Interviewer: How does a small helical binder grip a surface where hydrophobic patches lie among charged side chains and exposed backbone? That is the problem posed by ribosomal protein uL24 from Limosilactobacillus fermentum.

The target sequence: MFLKTGDKVRVITGKDKGQEGTIKKTFAKENRVIVEGVNKIKKHQKPSNMNPNGGIIDTEAPINASNVMLLDPSTNEPTRVGFEVVDGKKVRVAKKSGKQID

The starting binder, 94 residues long: GEEDEELDGEVMNELFNAIAELFNKYPIDPEDPDAEKKMTKKFKKNERELIVEMYMEMGKSRKEAERLFRKRPKAFRRQAEIDIAMTNEIFREQ

A model of the two together, with the target as the first chain:
């Protein structure tokens, strides 16, 4: 998986198609991502030492990474991801613009 | 064979959402070292109802949803165990 926490993405298929958000978490082994504001679910929290009031909160469920495309930070357009070596480090490159993402 | 067939992506996403709802019905401390085992037992006890309701929410009639449950591939349970682990991790971080 080439997507990372903090990437801005657009949902390109499924029930949330057209929504945009920032990746909160990746599950590389499962090829899934959690995108802020996308695929919302409810979590029922018990009172605990860390959350003494408990309650019902909104959170996001993962979606398949193939359902999203990275938005190029420079153009805010969907782009596929390539790689280049810069200063001995492998960096992500937006294929559409040719610009570095990292 | 057919029992090992990979789940379609829409079913995978809806199964995850159904598992998250199971966590809401049976709140388990995510910090409990046995949380995943306890939730797996809850999933197995409620598997038919959970999967039938999942398909009905996807637009199937109850009769068709029950048929789909009976013909579910073995990959379904493997995916459910993965989704239980992922849900527990997500809920622990909140």
């Amino acid at each position: 998986m080439f997507l990372k926490t903090g990437d801005k993405v657009r949902v390109i298929t499924g029930k949330d198609k057209g929504q945009e958000g920032t990746i909160k978490k990746t599950f590389a082994k499962e090829n899934r991502v959690i995108v802020e504001g996308v695929n919302k679910i409810k979590k029922h929290q018990k009172p605990s030492n860390m959350n003494p009031n408990g309650g019902i909160i909104d959170t996001e469920a993962p979606i398949n990474a193939s359902n999203v495309m990275l938005l190029d930070p420079s153009t805010n357009e969907p782009t596929r991801v390539g790689f280049e070596v810069v200063d001995g480090k492998k960096v992500r490159v937006a294929k559409k613009s040719g610009k570095q993402i990292d | 064979g057919e029992e090992d067939e990979e789940l379609d992506g829409e079913v995978m996403n809806e199964l995850f959402n159904a598992i998250a709802e199971l966590f809401n019905k049976y709140p388990i401390d995510p910090e409990d070292p046995d949380a995943e085992k306890k939730m797996t037992k809850k999933f197995k006890k409620n598997e038919r109802e959970l999967i039938v309701e999942m398909y009905m929410e996807m637009g199937k009639s109850r009769k068709e949803a029950e048929r789909l449950f009976r013909k579910r591939p073995k990959a379904f349970r493997r995916q459910a165990e993965i989704d239980i682990a992922m849900t527990n991790e997500i809920f622990r971080e909140q």

Designer: Initially, the binder's first and fourth helices supply most contacts, chiefly against the target's strands and loops. Every structure here is modeled, so every effect on binding is a prediction, not a measurement.

Interviewer: What happens with Met86→Ser, Ile90→Gln and Glu93→Met, in the binder's fourth helix?

Designer: The candidate comes out far behind in the prediction. Met86 and Ile90 originally cover the target's Phe27 and Pro62, while Glu93 pairs with its Lys25. Losing hydrophobic cover and charge together may explain why no reliable pose emerges.

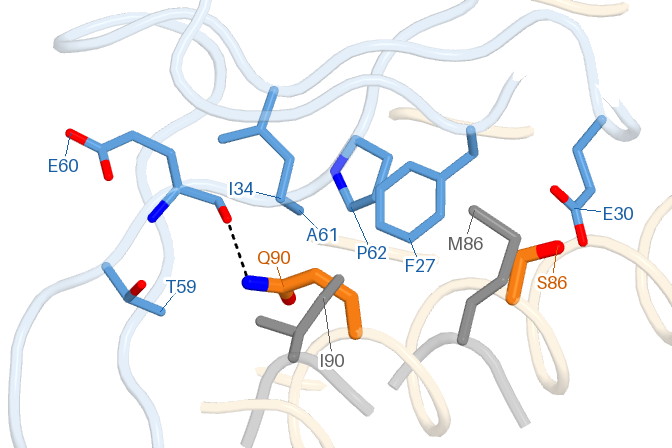
Ile90→Gln and Met86→Ser near target Phe27, Ile34 and Pro62, with old side chains gray, new ones orange and target residues blue. Each close-up shows one of several predicted models, with close polar atoms joined by dashes; the text counts only contacts that most of the models share.

Interviewer: And Met12→Trp with Phe91→Gln?

Designer: They are predicted to diminish binding sharply, leaving the binder's placement uncertain. Met12 only grazes target Arg32, whereas Phe91 rests against target Lys43. Either the added bulk or the lost ring could be responsible.

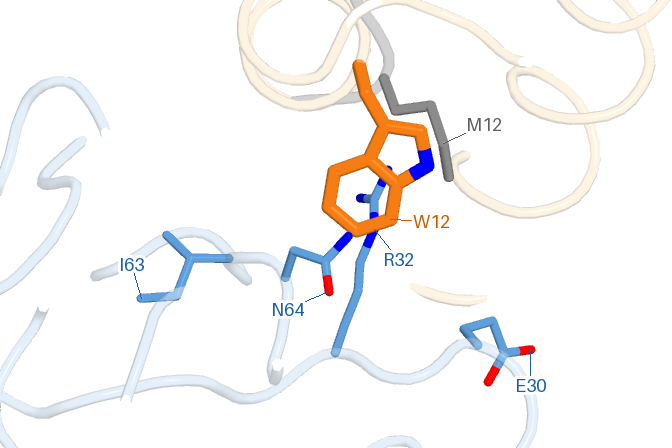
Met12→Trp near target Arg32, Ile63 and Asn64.

Interviewer: How about Met12→Phe, Glu89→Lys and Ile90→Val?

Designer: This falls far behind in the prediction, without a dependable pose. Glu89's salt bridge to target Lys25 gives way to a potentially repulsive charge, and valine offers less hydrophobic surface than isoleucine, but the effects cannot be separated.

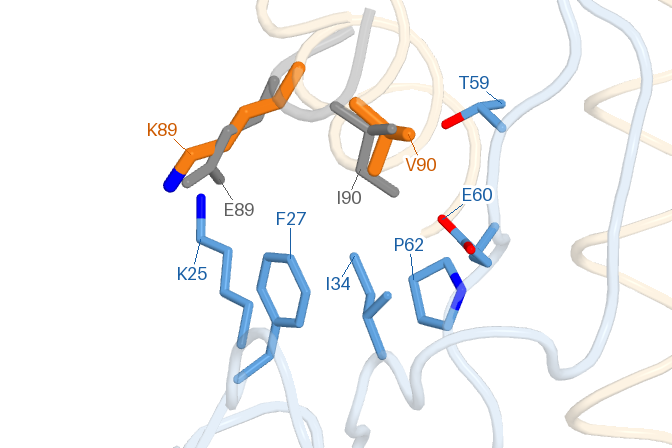
Ile90→Val and Glu89→Lys near target Lys25, Phe27 and Ile34.

Interviewer: What of Asn17→Arg in the first helix and Pro27→Gly in the following loop?

Designer: The pair is predicted to boost binding and becomes the parent sequence. Arg17 keeps asparagine's contacts with target Asn39 and Ile41 and adds a hydrogen bond to the Lys40 backbone. That reach may outweigh its proximity to positive Lys15, which loses its salt bridge with binder Glu14. Gly27 has little contact with target Lys46, where proline packed, though it could still contribute.

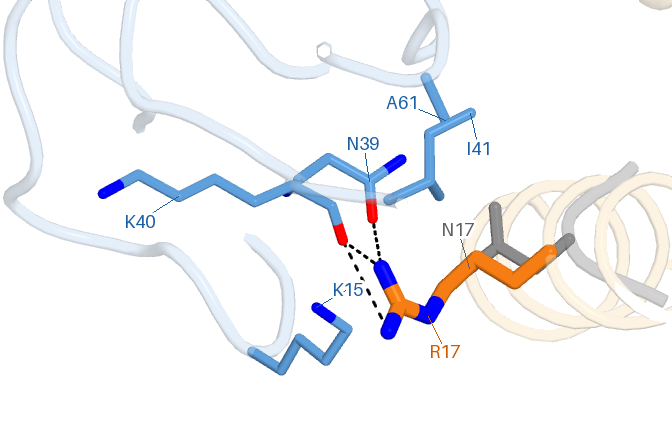
Asn17→Arg near target Lys15, Asn39, Lys40 and Ile41.

Interviewer: What do Ala20→Met and Phe69→Ala do?

Designer: They come out behind in the prediction. Met20 reaches target Ile41 and Lys43, where alanine hardly makes contact, but binder Asn24 loses packing against Lys43 and His44. Position 69, in the third helix, has no lasting target contact, so removing its ring might affect the binder's own fold.

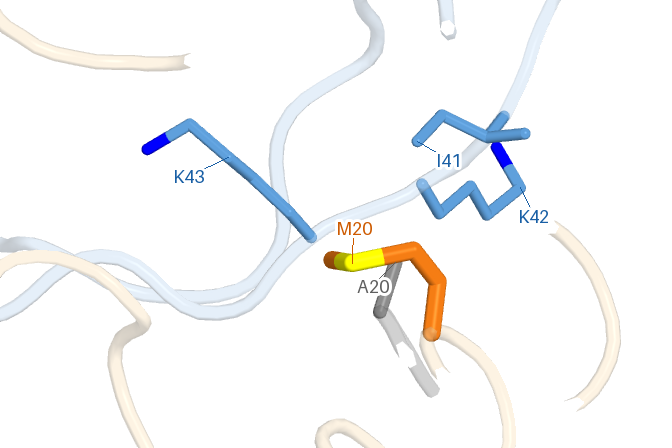
Ala20→Met near target Ile41, Lys42 and Lys43.

Interviewer: Consider Phe16→Thr, Met86→His and Glu93→Ile.

Designer: A steep drop in binding is predicted, and no convincing complex forms. Phe16 and Met86 normally meet target Pro62 from different helices. More polar replacements probably suit it poorly, and isoleucine cannot replace Glu93's salt bridge.

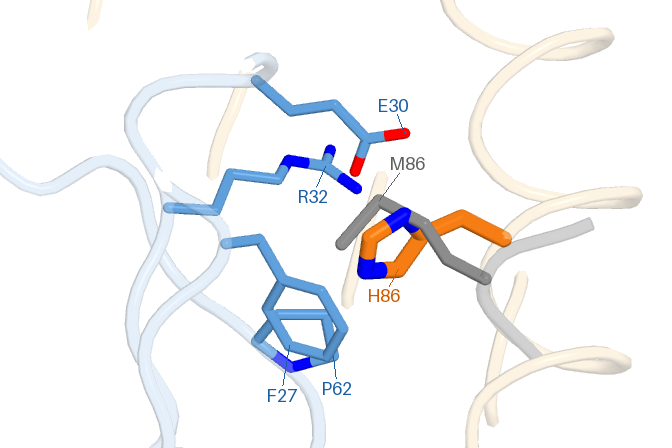
Met86→His near target Phe27, Glu30, Arg32 and Pro62.

Interviewer: And Met12→Trp, Met86→Glu and Glu93→Phe?

Designer: The prediction puts them far behind, with the docking unresolved. Glutamate brings negative charge where Met86 lay against target Phe27 and Glu30, plausibly a mismatch with both, while Phe93 cannot pair with Lys25.

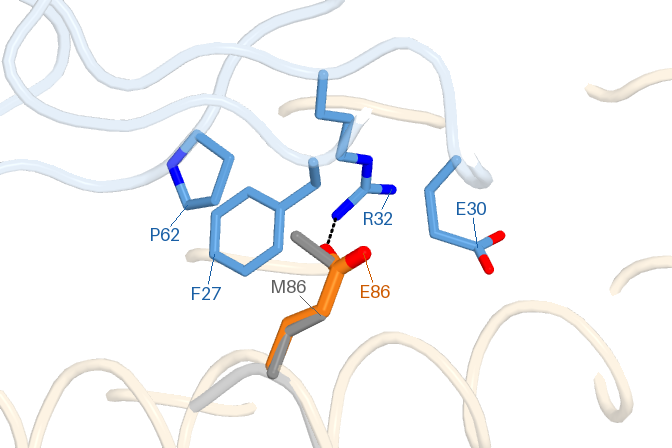
Met86→Glu near target Phe27, Glu30, Arg32 and Pro62.

Interviewer: Where do Met12→Gln, Ala20→Met and Ile82→Lys land?

Designer: About level in the prediction, so the parent sequence stays. Gln12 gains a hydrogen bond to target Asn64 and Met20 packs against Ile41, but Lys82 largely gives up isoleucine's contact with Glu30. Binder Asn24 also loses its bond to the His44 backbone. Gains and losses may cancel.

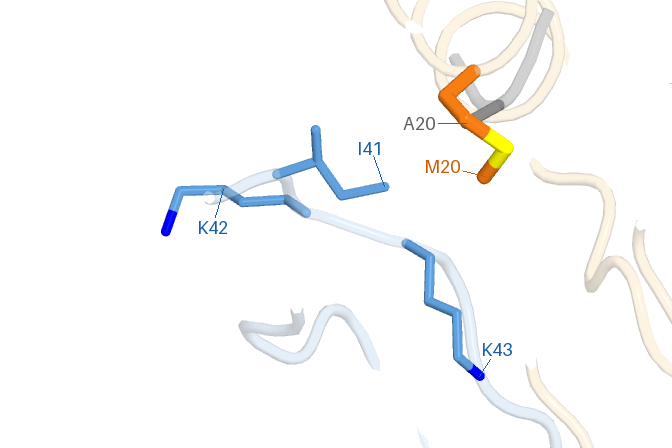
Ala20→Met near target Ile41, Lys42 and Lys43.

Interviewer: What about Phe91→Tyr alone?

Designer: It is predicted to diminish binding greatly. Tyrosine keeps the contacts with target Lys43 and gains a hydrogen bond to the Lys42 backbone, but loses phenylalanine's packing against Ile41. Accommodating the hydroxyl may cost more than its bond repays.

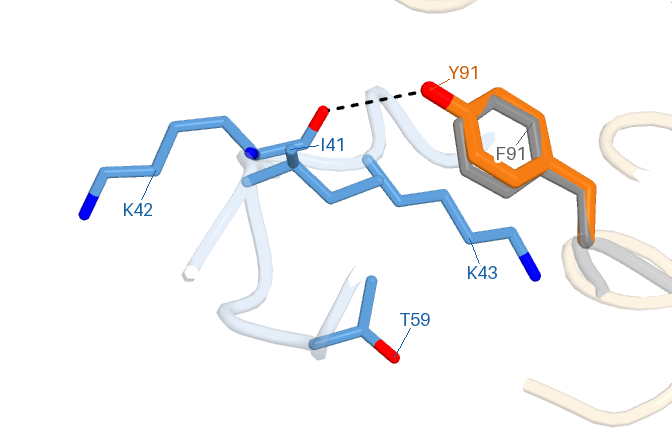
Phe91→Tyr near target Ile41, Lys42 and Lys43.

Interviewer: How do Met12→Glu, Arg17→Lys and Asp83→Tyr fare?

Designer: They come out far behind in the prediction, and the binder shifts. Lys17 still touches target Ile41 but lacks arginine's hydrogen bonds. Tyr83 trades a salt bridge with Arg32 for packing against Pro62, and Glu12 finds no steady partner. The lost polar anchors are a likely cause.

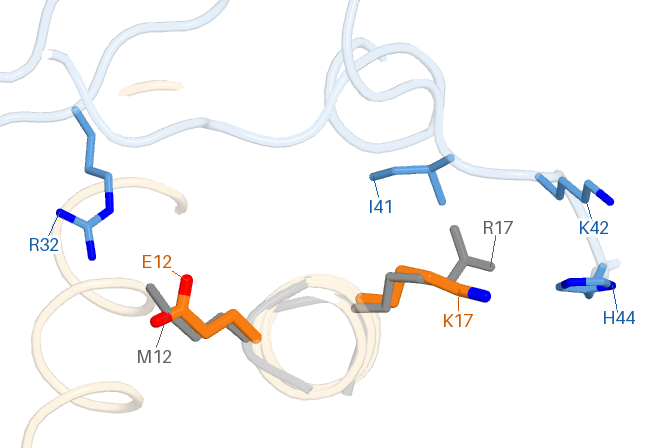
Arg17→Lys and Met12→Glu near target Arg32, Ile41 and Lys42, with the old binder laid onto the new pose.

Interviewer: And Val11→Glu, Asp34→Asn and Met39→Ala?

Designer: These come out ahead in the prediction and are carried into the parent sequence. None of these binder positions holds a steady target contact, before or after. Binder Asn13 gains a hydrogen bond to target Asn39, but the contacts offer no clear explanation.

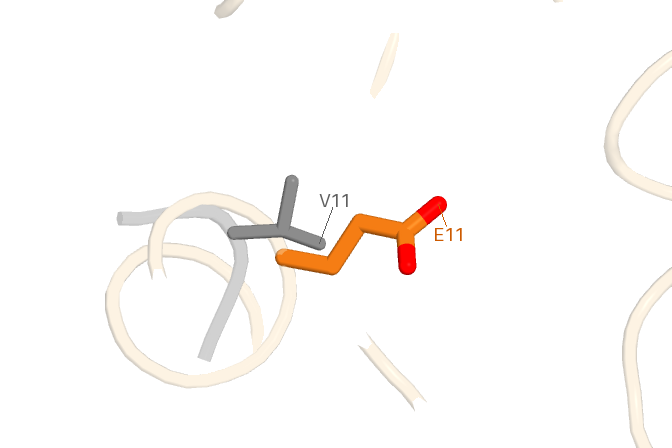
Val11→Glu, with no target residue close enough to draw.

Interviewer: What follows from Asp83→Glu with Ile90→Thr?

Designer: Predicted binding is essentially unchanged, and the parent sequence stands. Glu83 preserves the salt bridge to target Arg32. Thr90 keeps Ile34 but loses Phe27 and Pro62, suggesting some tolerance at position 90, at least in this pairing.

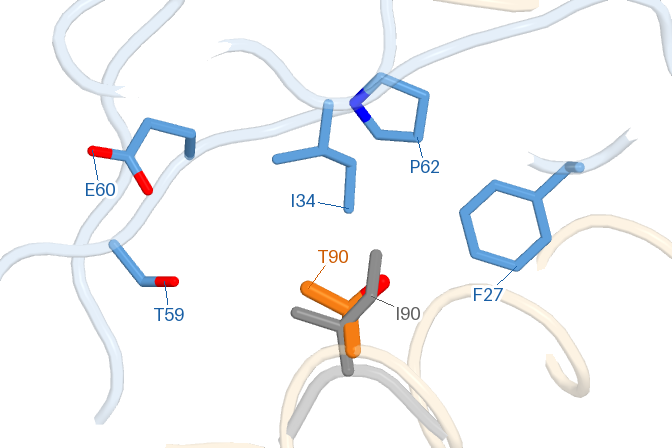
Ile90→Thr near target Phe27, Ile34 and Pro62.

Interviewer: Suppose we take Phe16→Val and Met86→Val.

Designer: That is predicted to diminish binding substantially. Both valines still touch target Pro62, but position 16 loses Ala61 and position 86 loses Arg32. Hydrophobicity without reach seems insufficient, and valine also favors helices less.

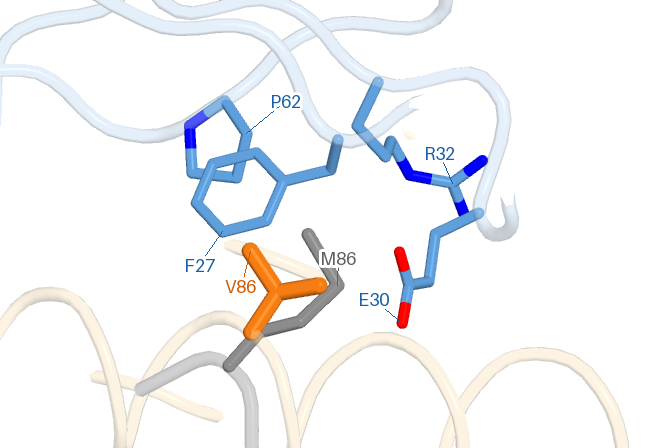
Met86→Val near target Phe27, Glu30, Arg32 and Pro62.

Interviewer: And Met86→Gln with Phe91→Leu?

Designer: The candidate ends up far behind in the prediction. Gln86 forms hydrogen bonds to target Glu30 and Arg32 but leaves Pro62, while Leu91 keeps Lys43 and loses Ile41. The new polar bonds apparently fail to repay the lost hydrophobic packing.

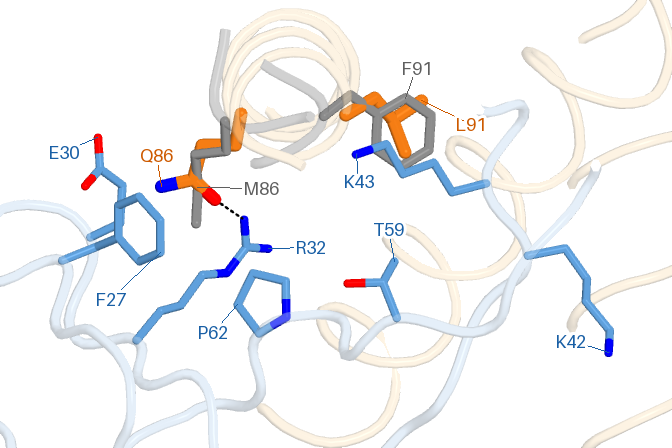
Met86→Gln and Phe91→Leu near target Phe27, Glu30, Arg32 and Lys43.

Interviewer: What about Asp29→Phe, in a loop, with Gln79→Met?

Designer: They are predicted to diminish binding heavily. Where aspartate brushed target Lys46, Phe29 lies against His44, Gln45 and Lys46, but the pose shifts and binder Gly27 loses its backbone bond to Lys46. Met79 gives up a faint contact with Arg32. The ring may fit only by displacing the binder.

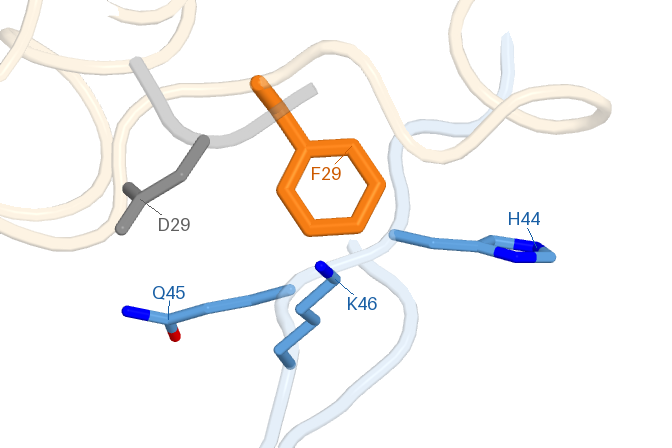
Asp29→Phe near target His44, Gln45 and Lys46.

Interviewer: How does Asp83→Gln do by itself?

Designer: It comes out far behind in the prediction. Neutral glutamine loses the salt bridge to target Arg32, and binder Arg17 loses its contacts with Asn39 and Ile41. Given glutamate's earlier showing, charge probably matters more here than length.

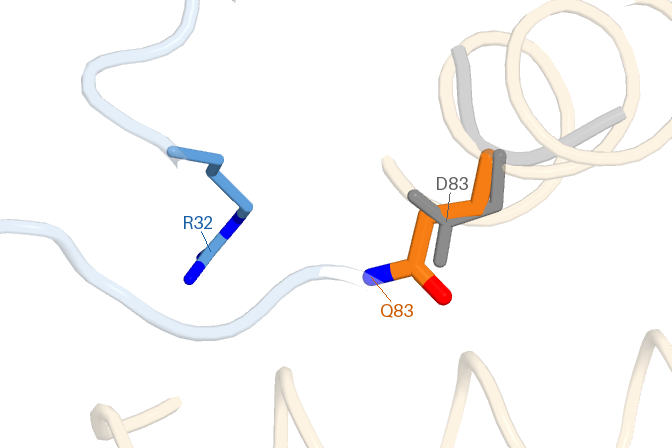
Asp83→Gln near target Arg32.

Interviewer: And Ala20→Met by itself?

Designer: This substitution is predicted to boost binding, and it is kept. Methionine extends onto target Ile41 and Ala61, plausibly filling space that alanine leaves open. Binder Phe16 exchanges Ala61 for Arg32, Met86 loses Pro62, and Asn13 trades Asn39 for hydrogen bonds to Asn67 and the Asn64 backbone. Companion substitutions or different parent sequences may have masked the benefit earlier.

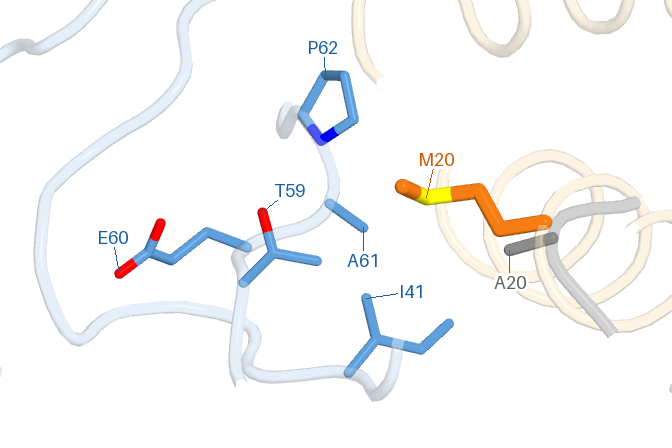
Ala20→Met near target Ile41, Ala61 and Pro62.

Interviewer: Which design is best overall?

Designer: That candidate, which comes out far ahead of the start in the prediction, with a confidently modeled interface. It carries Val11→Glu, Asn17→Arg, Ala20→Met, Pro27→Gly, Asp34→Asn and Met39→Ala.

Its sequence: GEEDEELDGEEMNELFRAIMELFNKYGIDPEDPNAEKKATKKFKKNERELIVEMYMEMGKSRKEAERLFRKRPKAFRRQAEIDIAMTNEIFREQ

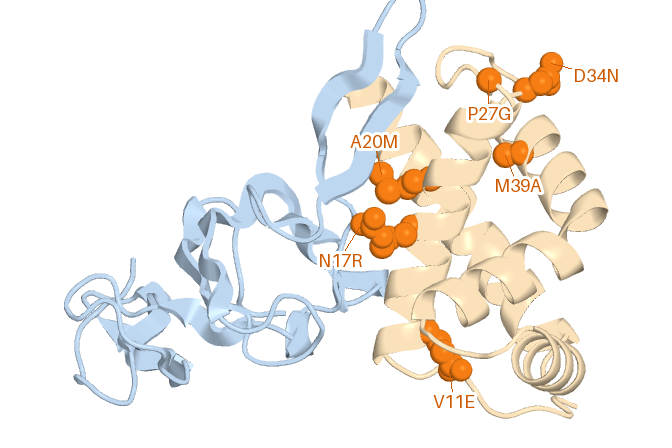
The final complex, with the target pale blue, the binder pale orange and side chains that differ from the start as orange spheres.

Interviewer: So what does this target want from a binder?

Designer: The predictions favor substantial hydrophobic side chains over its nonpolar patches: binder Phe16 against Pro62, Met20 against Ile41 and Ala61, Met86 against Phe27, and Phe91 along Lys43. Ile90 covers Phe27, Ile34 and Pro62, though threonine appears tolerable alongside Glu83.

Around these, they favor an acid at binder position 83 for target Arg32, and Arg17 and Asn24 for hydrogen bonds to exposed backbone. The best design also retains Glu89 and Glu93 facing target Lys25.

They disfavor neutralizing position 83 or adding a hydroxyl to Phe91, the clearest warnings because each substitution stands alone. Smaller or more polar residues at 16 and 86, and a ring at 29, also look unfavorable, although that evidence comes only from combinations.